Client: The target is a GAF domain-containing protein from a Gemmatimonadaceae bacterium.

Target sequence: MARPLLSFLRDDRGQDPEELVPTPQSMPIASANAARVGADSILAVRNAFEAQLRCGGLAAALAMLNERTRFRFTGLYRVAPPQLLNIALYDRENPTLSIAGAVCALTDTYCSIVYERGRAFRVSDAPAEVRLYAHPARDSVQSYAGVPVRLPGGNVLGTLCHFDGRPRIMPASELSVLREVAPFLVSWLRADD

Starting minibinder: MREEYKKIAEEMKKMSKEEQKKLAIELAKEVEEGRYSIFELIMLLDLSGEIAQVLVEAAKKYQ

Backbone model:
């Protein structure tokens, strides 16, 4: 069945401002100290993620990321316009499910926004976001936080994301974790094997 | 389009597991036609891992 003619509304809103994550303009001594402690914590998570990826593989590494949040799903996707290809999915409610190789239209997902903007995108309650009213995922994927996975040259190969059918809040620190670990995942997106 | 998911979810709550598998196979054709996404079906219909796997395998056969 063909999608409604209003499908252009599903895509045009992918250019929302990125400011779902506050960025300090300046850092007083106390703020700079908190930022340094946060960076050390993220590096510890990065090192644990790298070790888990090595020892337990991609599925275990995604589970580790997911279990830090309340989001139901964590996924790694290859972007191949007009398609989005699942490389791996962790579903906390069905941990043994494998949907690797599943394909969908890129424009039907919030990953299109990450790909188009080349930067992180998050939404805590998509039905409440009027600028997403035309997006095809709005009513079904009600929360999302995703970051691009990039080649060294800057090209976006894919996305690493958390998402849920319910509203969820993504702390800025957990978005930073996604950014920090994404480079380790390039090889799963670039090589055919 | 969301009303379609609601109707399917309501009907699935009445179904046996075998009936749910049959429906998942039917839905796989719709996924290949681009009408539904596998992720939306898993979330909105609260598919068990077994039923979700049937959906995924069936959708691959239509490729």
């Amino acid at each position: 069945m063909a999608r409604p003619l209003l499908s252009f509304l599903r895509d045009d809103r992918g250019q929302d401002p990125e400011e779902l994550v506050p960025t300090p303009q300046s850092m007083p001594i106390a703020s700079a100290n908190a930022a340094r402690v946060g960076a050390d914590s993220i590096l510890a998570v990065r090192n644990a993620f790298e070790a888990q990826l090595r020892c337990g593989g991609l599925a275990a590494a995604l589970a580790m990321l997911n279990e830090r949040t309340r989001f139901r799903f964590t996924g790694l996707y290859r972007v191949a316009p007009p398609q989005l290809l699942n490389i791996a999915l962790y579903d906390r409610e069905n941990p043994t499910l494998s949907i690797a190789g599943a394909v969908c239209a890129l424009t039907d997902t919030y990953c299109s926004i990450v790909y188009e903007r080349g930067r992180a995108f998050r939404v805590s309650d998509a039905p409440a976001e009027v600028r997403l009213y035309a997006h095809p995922a709005r009513d079904s994927v009600q929360s999302y936080a995703g970051v691009p996975v990039r080649l060294p040259g800057g090209n976006v190969l894919g996305t690493l994301c958390h998402f849920d059918g319910r509203p969820r809040i993504m702390p800025a620190s957990e978005l930073s974790v996604l950014r920090e670990v994404a480079p380790f995942l390039v090889s799963w997106l670039r090589a055919d094997d | 389009m969301r009303e379609e998911y609601k109707k399917i979810a309501e009907e699935m709550k009445k179904m046996s597991k075998e009936e749910q598998k049959k429906l998942a196979i039917e839905l796989a054709k719709e996924v290949e036609e681009g009408r539904y996404s596998i992720f939306e079906l898993i979330m909105l219909l609260d598919l068990s891992g077994e039923i979700a796997q049937v959906l995924v395998e069936a959708a691959k056969k239509y490729q």

Consultant: Every structure and effect described here is computed, not measured.

Client: The first round puts alanine in place of Met43, in the binder's third helix, with no reliable pose to show what it touches. How does the variant compare?

Consultant: It is predicted to bind more weakly than the start. It has no reliable pose either, so contacts cannot explain why.

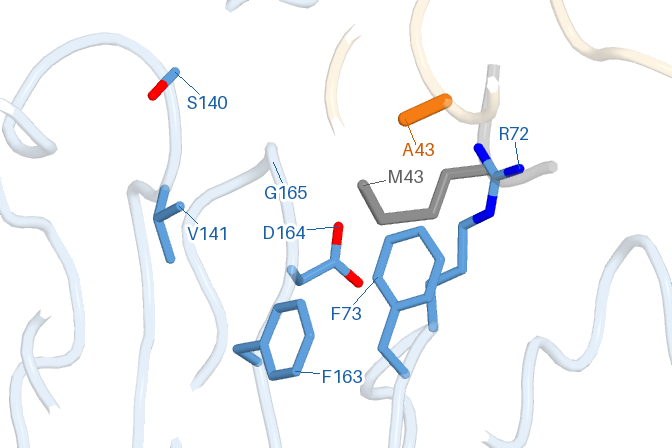
Alanine in place of Met43 near target Phe73 and Phe163, with old side chains gray, new ones orange and target residues blue. In every panel, a dashed line is a polar contact in that particular model; the description keeps to bonds found in a majority of the models.

Client: Tighter or looser with leucine in place of Ile42 and, in the fourth helix, alanine in place of Val56? Their contacts are likewise unknown.

Consultant: Tighter, by prediction, making this the working design. A credible pose appears: Leu42 rests on target Phe73 and Leu97 and makes a backbone hydrogen bond to Arg72, while Ala56 grazes target Leu97, Ser98 and Ile99. Either swap could be responsible.

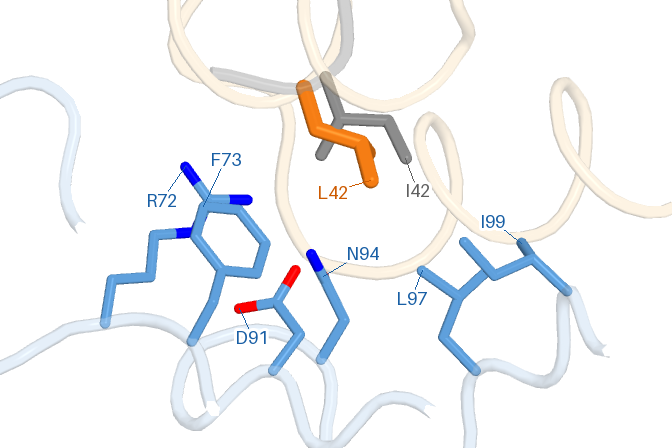
Leucine in place of Ile42, near target Arg72, Phe73 and Leu97.

Client: Binder Phe39 lies against target Tyr77, Asn86, Leu89, Ile99, Cys104 and Phe163. Is it true that serine in place of Phe39 leaves binding unaffected?

Consultant: No, predicted binding rises sharply, and the swap stays. Serine touches only target Phe163, but binder Gln63 now meets target Ala102 and hydrogen-bonds to Val103's backbone. Although some other contacts disappear, removing the bulky ring may let the binder settle better.

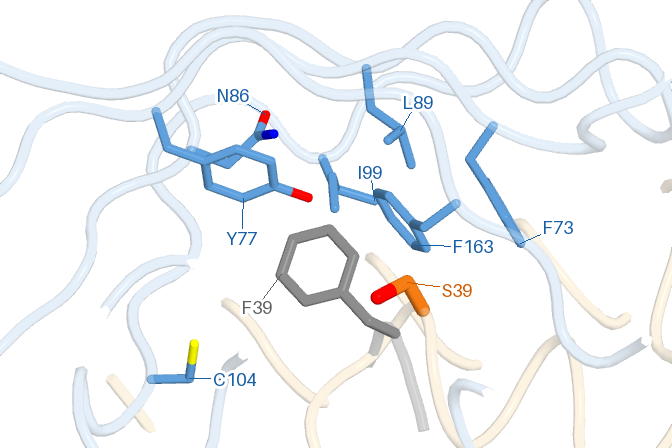
Serine in place of Phe39, near target Tyr77, Leu89 and Phe163.

Client: Binder Met43 now contacts target Phe73, Val141, Phe163, Asp164 and Gly165, while loop residue Ser48 brushes target Glu93 and Asn94. Do isoleucine in place of Met43 and glycine in place of Ser48 strengthen binding?

Consultant: No, modelled binding weakens greatly. Ile43 misses target Val141 and Asp164, Gly48 only brushes target Asn94, and binder Leu42 loses its backbone hydrogen bond. Shorter reach at 43 or a floppier loop could be the cause.

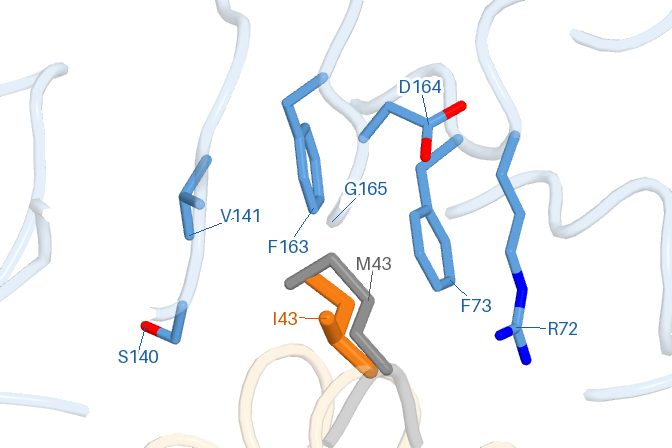
Isoleucine in place of Met43, near target Phe73, Val141 and Asp164.

Client: Gain or loss from lysine in place of Ser39 and glutamine in place of Met43? Both old residues touch target Phe163.

Consultant: Seemingly a large loss, and the prediction no longer finds a dependable pose. Long polar side chains may suit this aromatic patch poorly, though their effects cannot be separated.

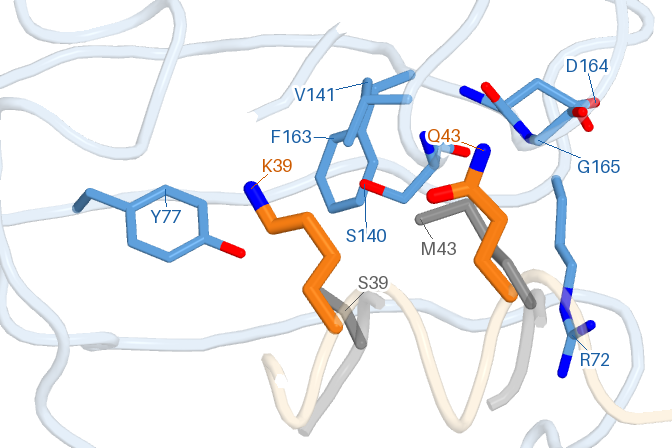
Lysine in place of Ser39 and glutamine in place of Met43, laid onto the earlier pose near target Tyr77 and Phe163.

Client: Lys60, in the binder's fourth helix, leans on target Ile99 and hydrogen-bonds to Ala100's backbone. How does isoleucine in place of Lys60 compare?

Consultant: It is expected to bind much more tightly, and joins the working design. Ile60 covers target Ile99 and Ala102, while binder Gln63 gains a hydrogen bond to target Gly101's backbone. A compact, greasy side chain probably suits this nonpolar stretch better than a charged one.

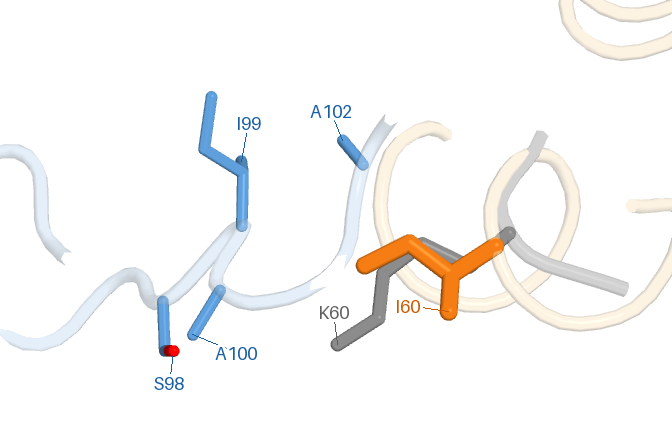
Isoleucine in place of Lys60, near target Ile99, Ala100 and Ala102.

Client: Binder Ile38 also rests on target Ile99. Tighter or looser with leucine in place of Ile38?

Consultant: Much looser, as modelled. Leucine keeps that contact, and binder Leu42 even gains one with target Leu97, so the contacts don't explain the drop.

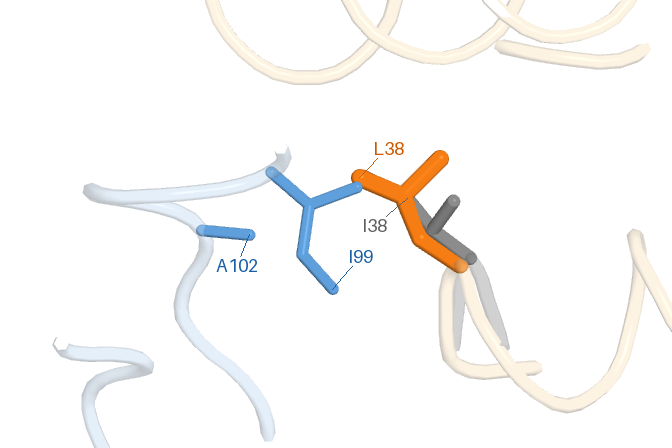
Leucine in place of Ile38, near target Ile99 and Ala102.

Client: Ala52, in the binder's fourth helix, only skims target Asn94 and Leu97. Would leucine in place of Ala52 leave binding unaffected?

Consultant: No, predicted binding drops steeply. Leucine still only skims them. Despite new contacts nearby, binder Arg2 and Leu47 lose hydrogen bonds to target Asp139 and Arg72 respectively, suggesting that the bulk shifts the binder.

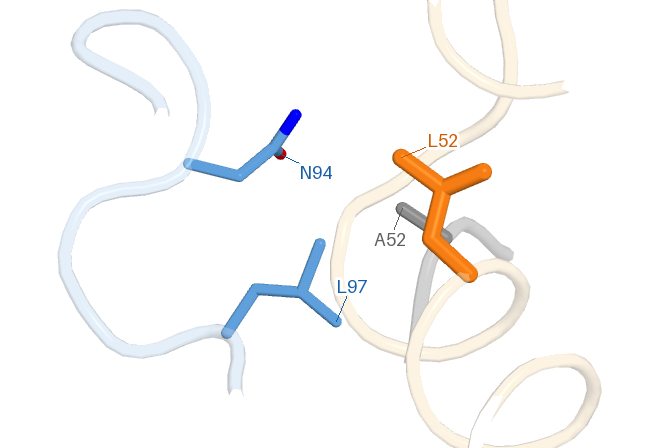
Leucine in place of Ala52, near target Asn94 and Leu97.

Client: Next come alanine in place of Glu32, isoleucine in place of Ser39, isoleucine in place of Leu42 and tyrosine in place of Leu44. Glu32 has no steady contact, Ser39 touches target Phe73 and Phe163, Leu42 meets target Phe73 and Arg72, and Leu44 touches target Ser140. Is binding stronger?

Consultant: Yes, stronger binding is predicted, and all four carry forward. Ala32 stays clear of the target, and Ile42 touches it only lightly. Ile39 adds target Leu89 to the two rings, and Tyr44 keeps target Ser140 while hydrogen-bonding to Asp139's backbone. Those additions may help, but no swap can be credited alone.

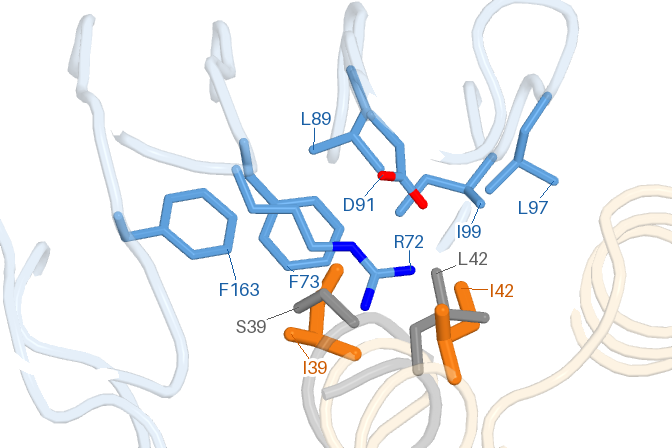
Isoleucine in place of both Ser39 and Leu42, near target Phe73, Leu89 and Phe163.

Client: Binder Gln53 lies on target Leu97 and hydrogen-bonds to Ser98's backbone; binder Ile60 now covers target Gly101 and Ala102. Gain or loss from leucine in place of Gln53 and tyrosine in place of Ile60?

Consultant: A heavy predicted loss. Leucine's side chain cannot make that hydrogen bond, and Tyr60 finds no steady contact. Binder Ala52 and Ala56 lose their packing too, so the fourth helix probably sits less snugly.

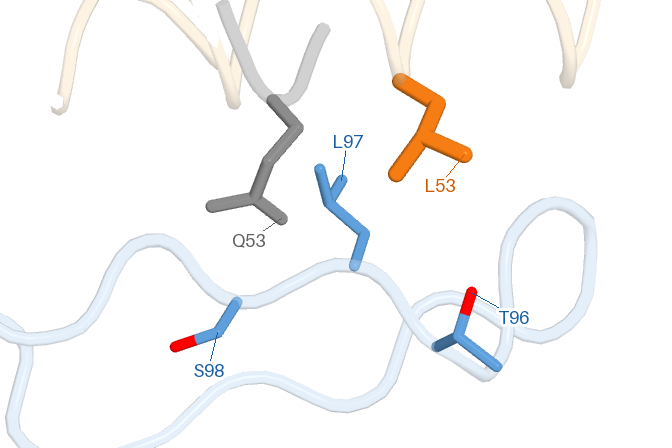
Leucine in place of Gln53, near target Thr96, Leu97 and Ser98.

Client: Binder Ala56 sits against target Ile99. How does methionine in place of Ala56 compare with the working design?

Consultant: It binds more weakly in the prediction. Methionine reaches target Ala102 as well, but binder Ile60 loses that contact, so the longer side chain may just displace a neighbor.

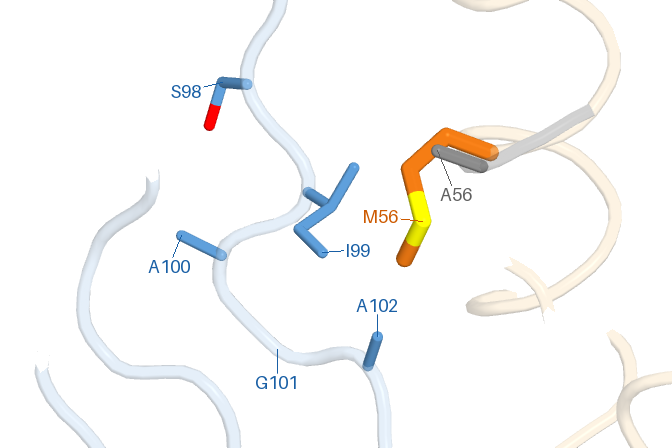
Methionine in place of Ala56, near target Ile99 and Ala102.

Client: And leucine in place of Ala56, against the same target Ile99: tighter or looser?

Consultant: Predicted looser. Leucine also reaches target Ala102, which binder Ile60 and Gln63 both lose, and binder Ile39 leaves target Leu89. Both results suggest there is little room at 56.

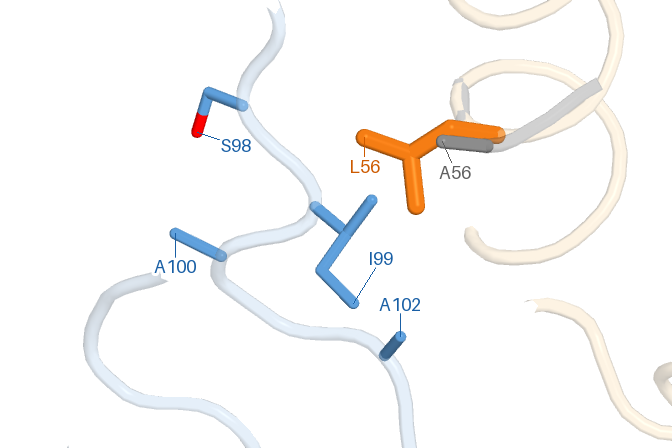
Leucine in place of Ala56, near target Ile99 and Ala102.

Client: Binder Ile42 lightly touches target Arg72, Phe73, Asp91, Asn94 and Leu97. Would phenylalanine in place of Ile42 leave binding unaffected?

Consultant: Yes, essentially unaffected in the prediction, so Ile42 stays. The ring nestles against target Phe73, Leu97 and Ile99, but binder Ile39 loses target Leu89. The changes may cancel.

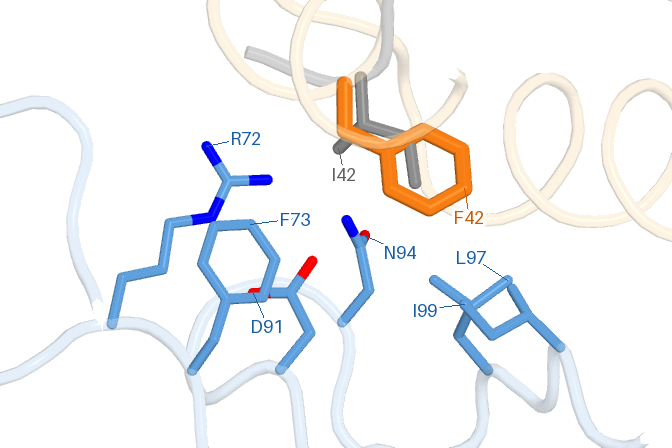
Phenylalanine in place of Ile42, near target Phe73, Leu97 and Ile99.

Client: Binder Tyr44 touches target Ser140 and bonds to Asp139's backbone. Does histidine in place of Tyr44 strengthen binding?

Consultant: No, computed binding about matches the working design, which keeps tyrosine. Histidine both touches and hydrogen-bonds to target Ser140, so one polar ring seems able to stand in for another.

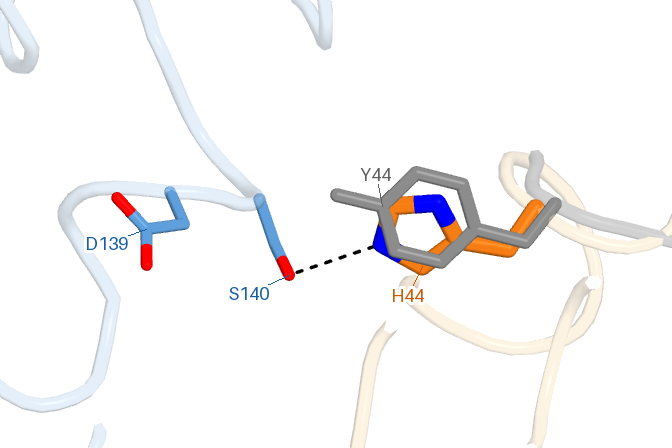
Histidine in place of Tyr44, near target Asp139 and Ser140.

Client: Gln63, at the binder's tip, lies on target Ala102 and Val103 and hydrogen-bonds to the backbones of Gly101 and Val103. Is tyrosine in place of Gln63 a gain or a loss?

Consultant: Seemingly a loss, as modelled. Tyrosine keeps the packing and the bond to target Val103 but not the one to Gly101, and binder Ile60 loses target Ala102. Glutamine's amide, both donor and acceptor, probably matches this backbone better.

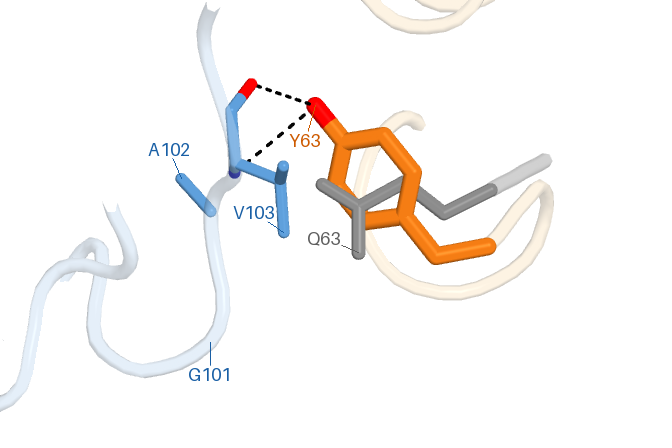
Tyrosine in place of Gln63, near target Gly101, Ala102 and Val103.

Client: Binder Ile38 now just grazes target Ile99 and Ala102, and binder Ser48 grazes target Asn94. How do tryptophan in place of Ile38 and leucine in place of Ser48 fare?

Consultant: Predicted binding is far weaker. Trp38 presses on target Ile99 and Ala102, and Leu48 on target Glu93, but binder Ile39 and Ala56 lose target Leu89 and Ile99 respectively. Bulk at either position may disturb the fit.

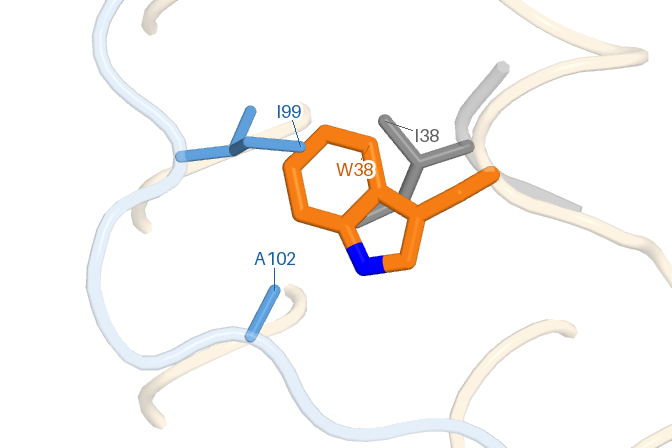
Tryptophan in place of Ile38 near target Ile99 and Ala102, with the old binder laid onto the new pose.

Client: Binder Glu40 touches and hydrogen-bonds to target Ser140. Tighter or looser with asparagine in place of Glu40?

Consultant: Neither, really, by prediction, so Glu40 remains. Asparagine keeps the bond, and binder Tyr44 switches from target Asp139's backbone to Ser140's. The negative charge appears dispensable.

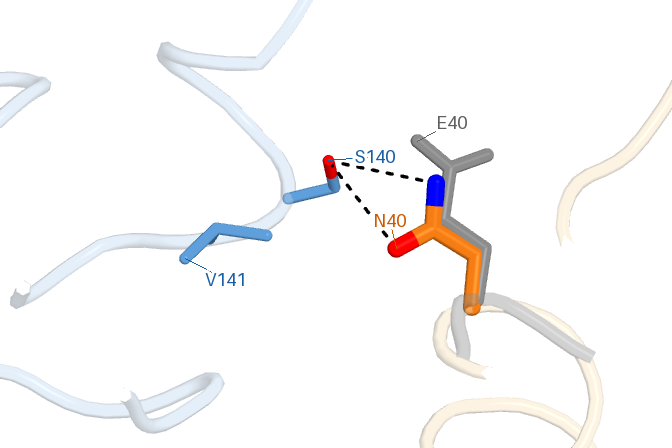
Asparagine in place of Glu40, near target Ser140 and Val141.

Client: Consider leucine in place of Ile39, glutamine in place of Met43, proline in place of Ala56 and methionine in place of Gln63. On the target, Ile39 touches Phe73, Leu89 and Phe163; Met43 touches Phe73, Ser140 and Gly165; Ala56 touches Ile99; and Gln63 bonds to Gly101 and Val103. Is binding unaffected?

Consultant: No, predicted binding falls sharply. Leu39 trades target Leu89 for Ile99, Gln43 loses target Ser140 but bonds to Gly165's backbone, and Met63 loses both hydrogen bonds. Pro56 still touches target Ile99 but may distort its helix. Any of these could contribute.

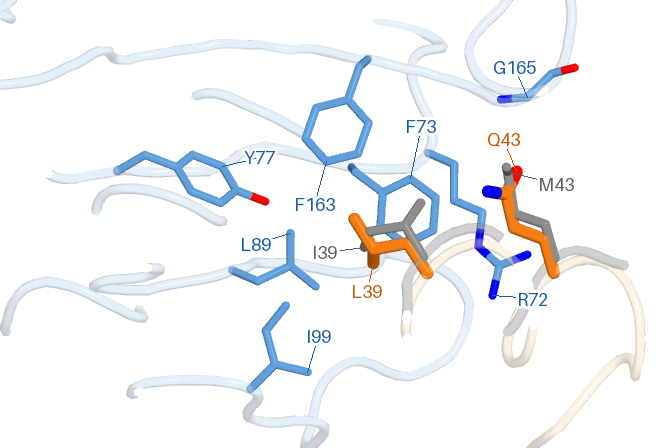
Leucine in place of Ile39 and glutamine in place of Met43, near target Phe73, Leu89, Phe163 and Gly165.

Client: Which design is best overall?

Consultant: The working design from round nine, with a confidently modelled interface and far better predicted binding than the start. It carries Ala32, Ile39, Tyr44, Ala56 and Ile60, with Ile42 restored.

Final sequence: MREEYKKIAEEMKKMSKEEQKKLAIELAKEVAEGRYSIIELIMYLDLSGEIAQVLAEAAIKYQ

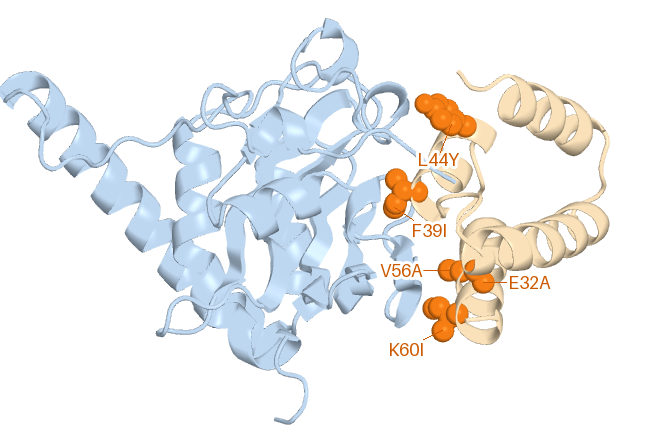
The whole final complex, with the target pale blue, the binder pale orange and side chains that differ from the start as orange spheres.

Client: What does this target want from a binder?

Consultant: The predictions favor two helices covering nonpolar patches, with hydrogen bonds at the edges. In the third helix, binder Ile39 and Met43 cover the patch around target Phe73. Serine also serves at 39, where phenylalanine seems too large. Binder positions 40 and 44 suit hydrogen-bonding side chains facing target Ser140 and Asp139, and 42 tolerates isoleucine or phenylalanine.

Along target Leu97 to Val103, they favor small alanines at binder 52 and 56, compact nonpolar isoleucine at 60, and glutamines at 53 and 63 to bond with the target's backbone, though 53 never changes alone. They disfavor bulk at 52 or 56, lysine at 60, tyrosine at 63, and replacing Ile38 or Met43. Extra contact at one position often costs a neighbor its own.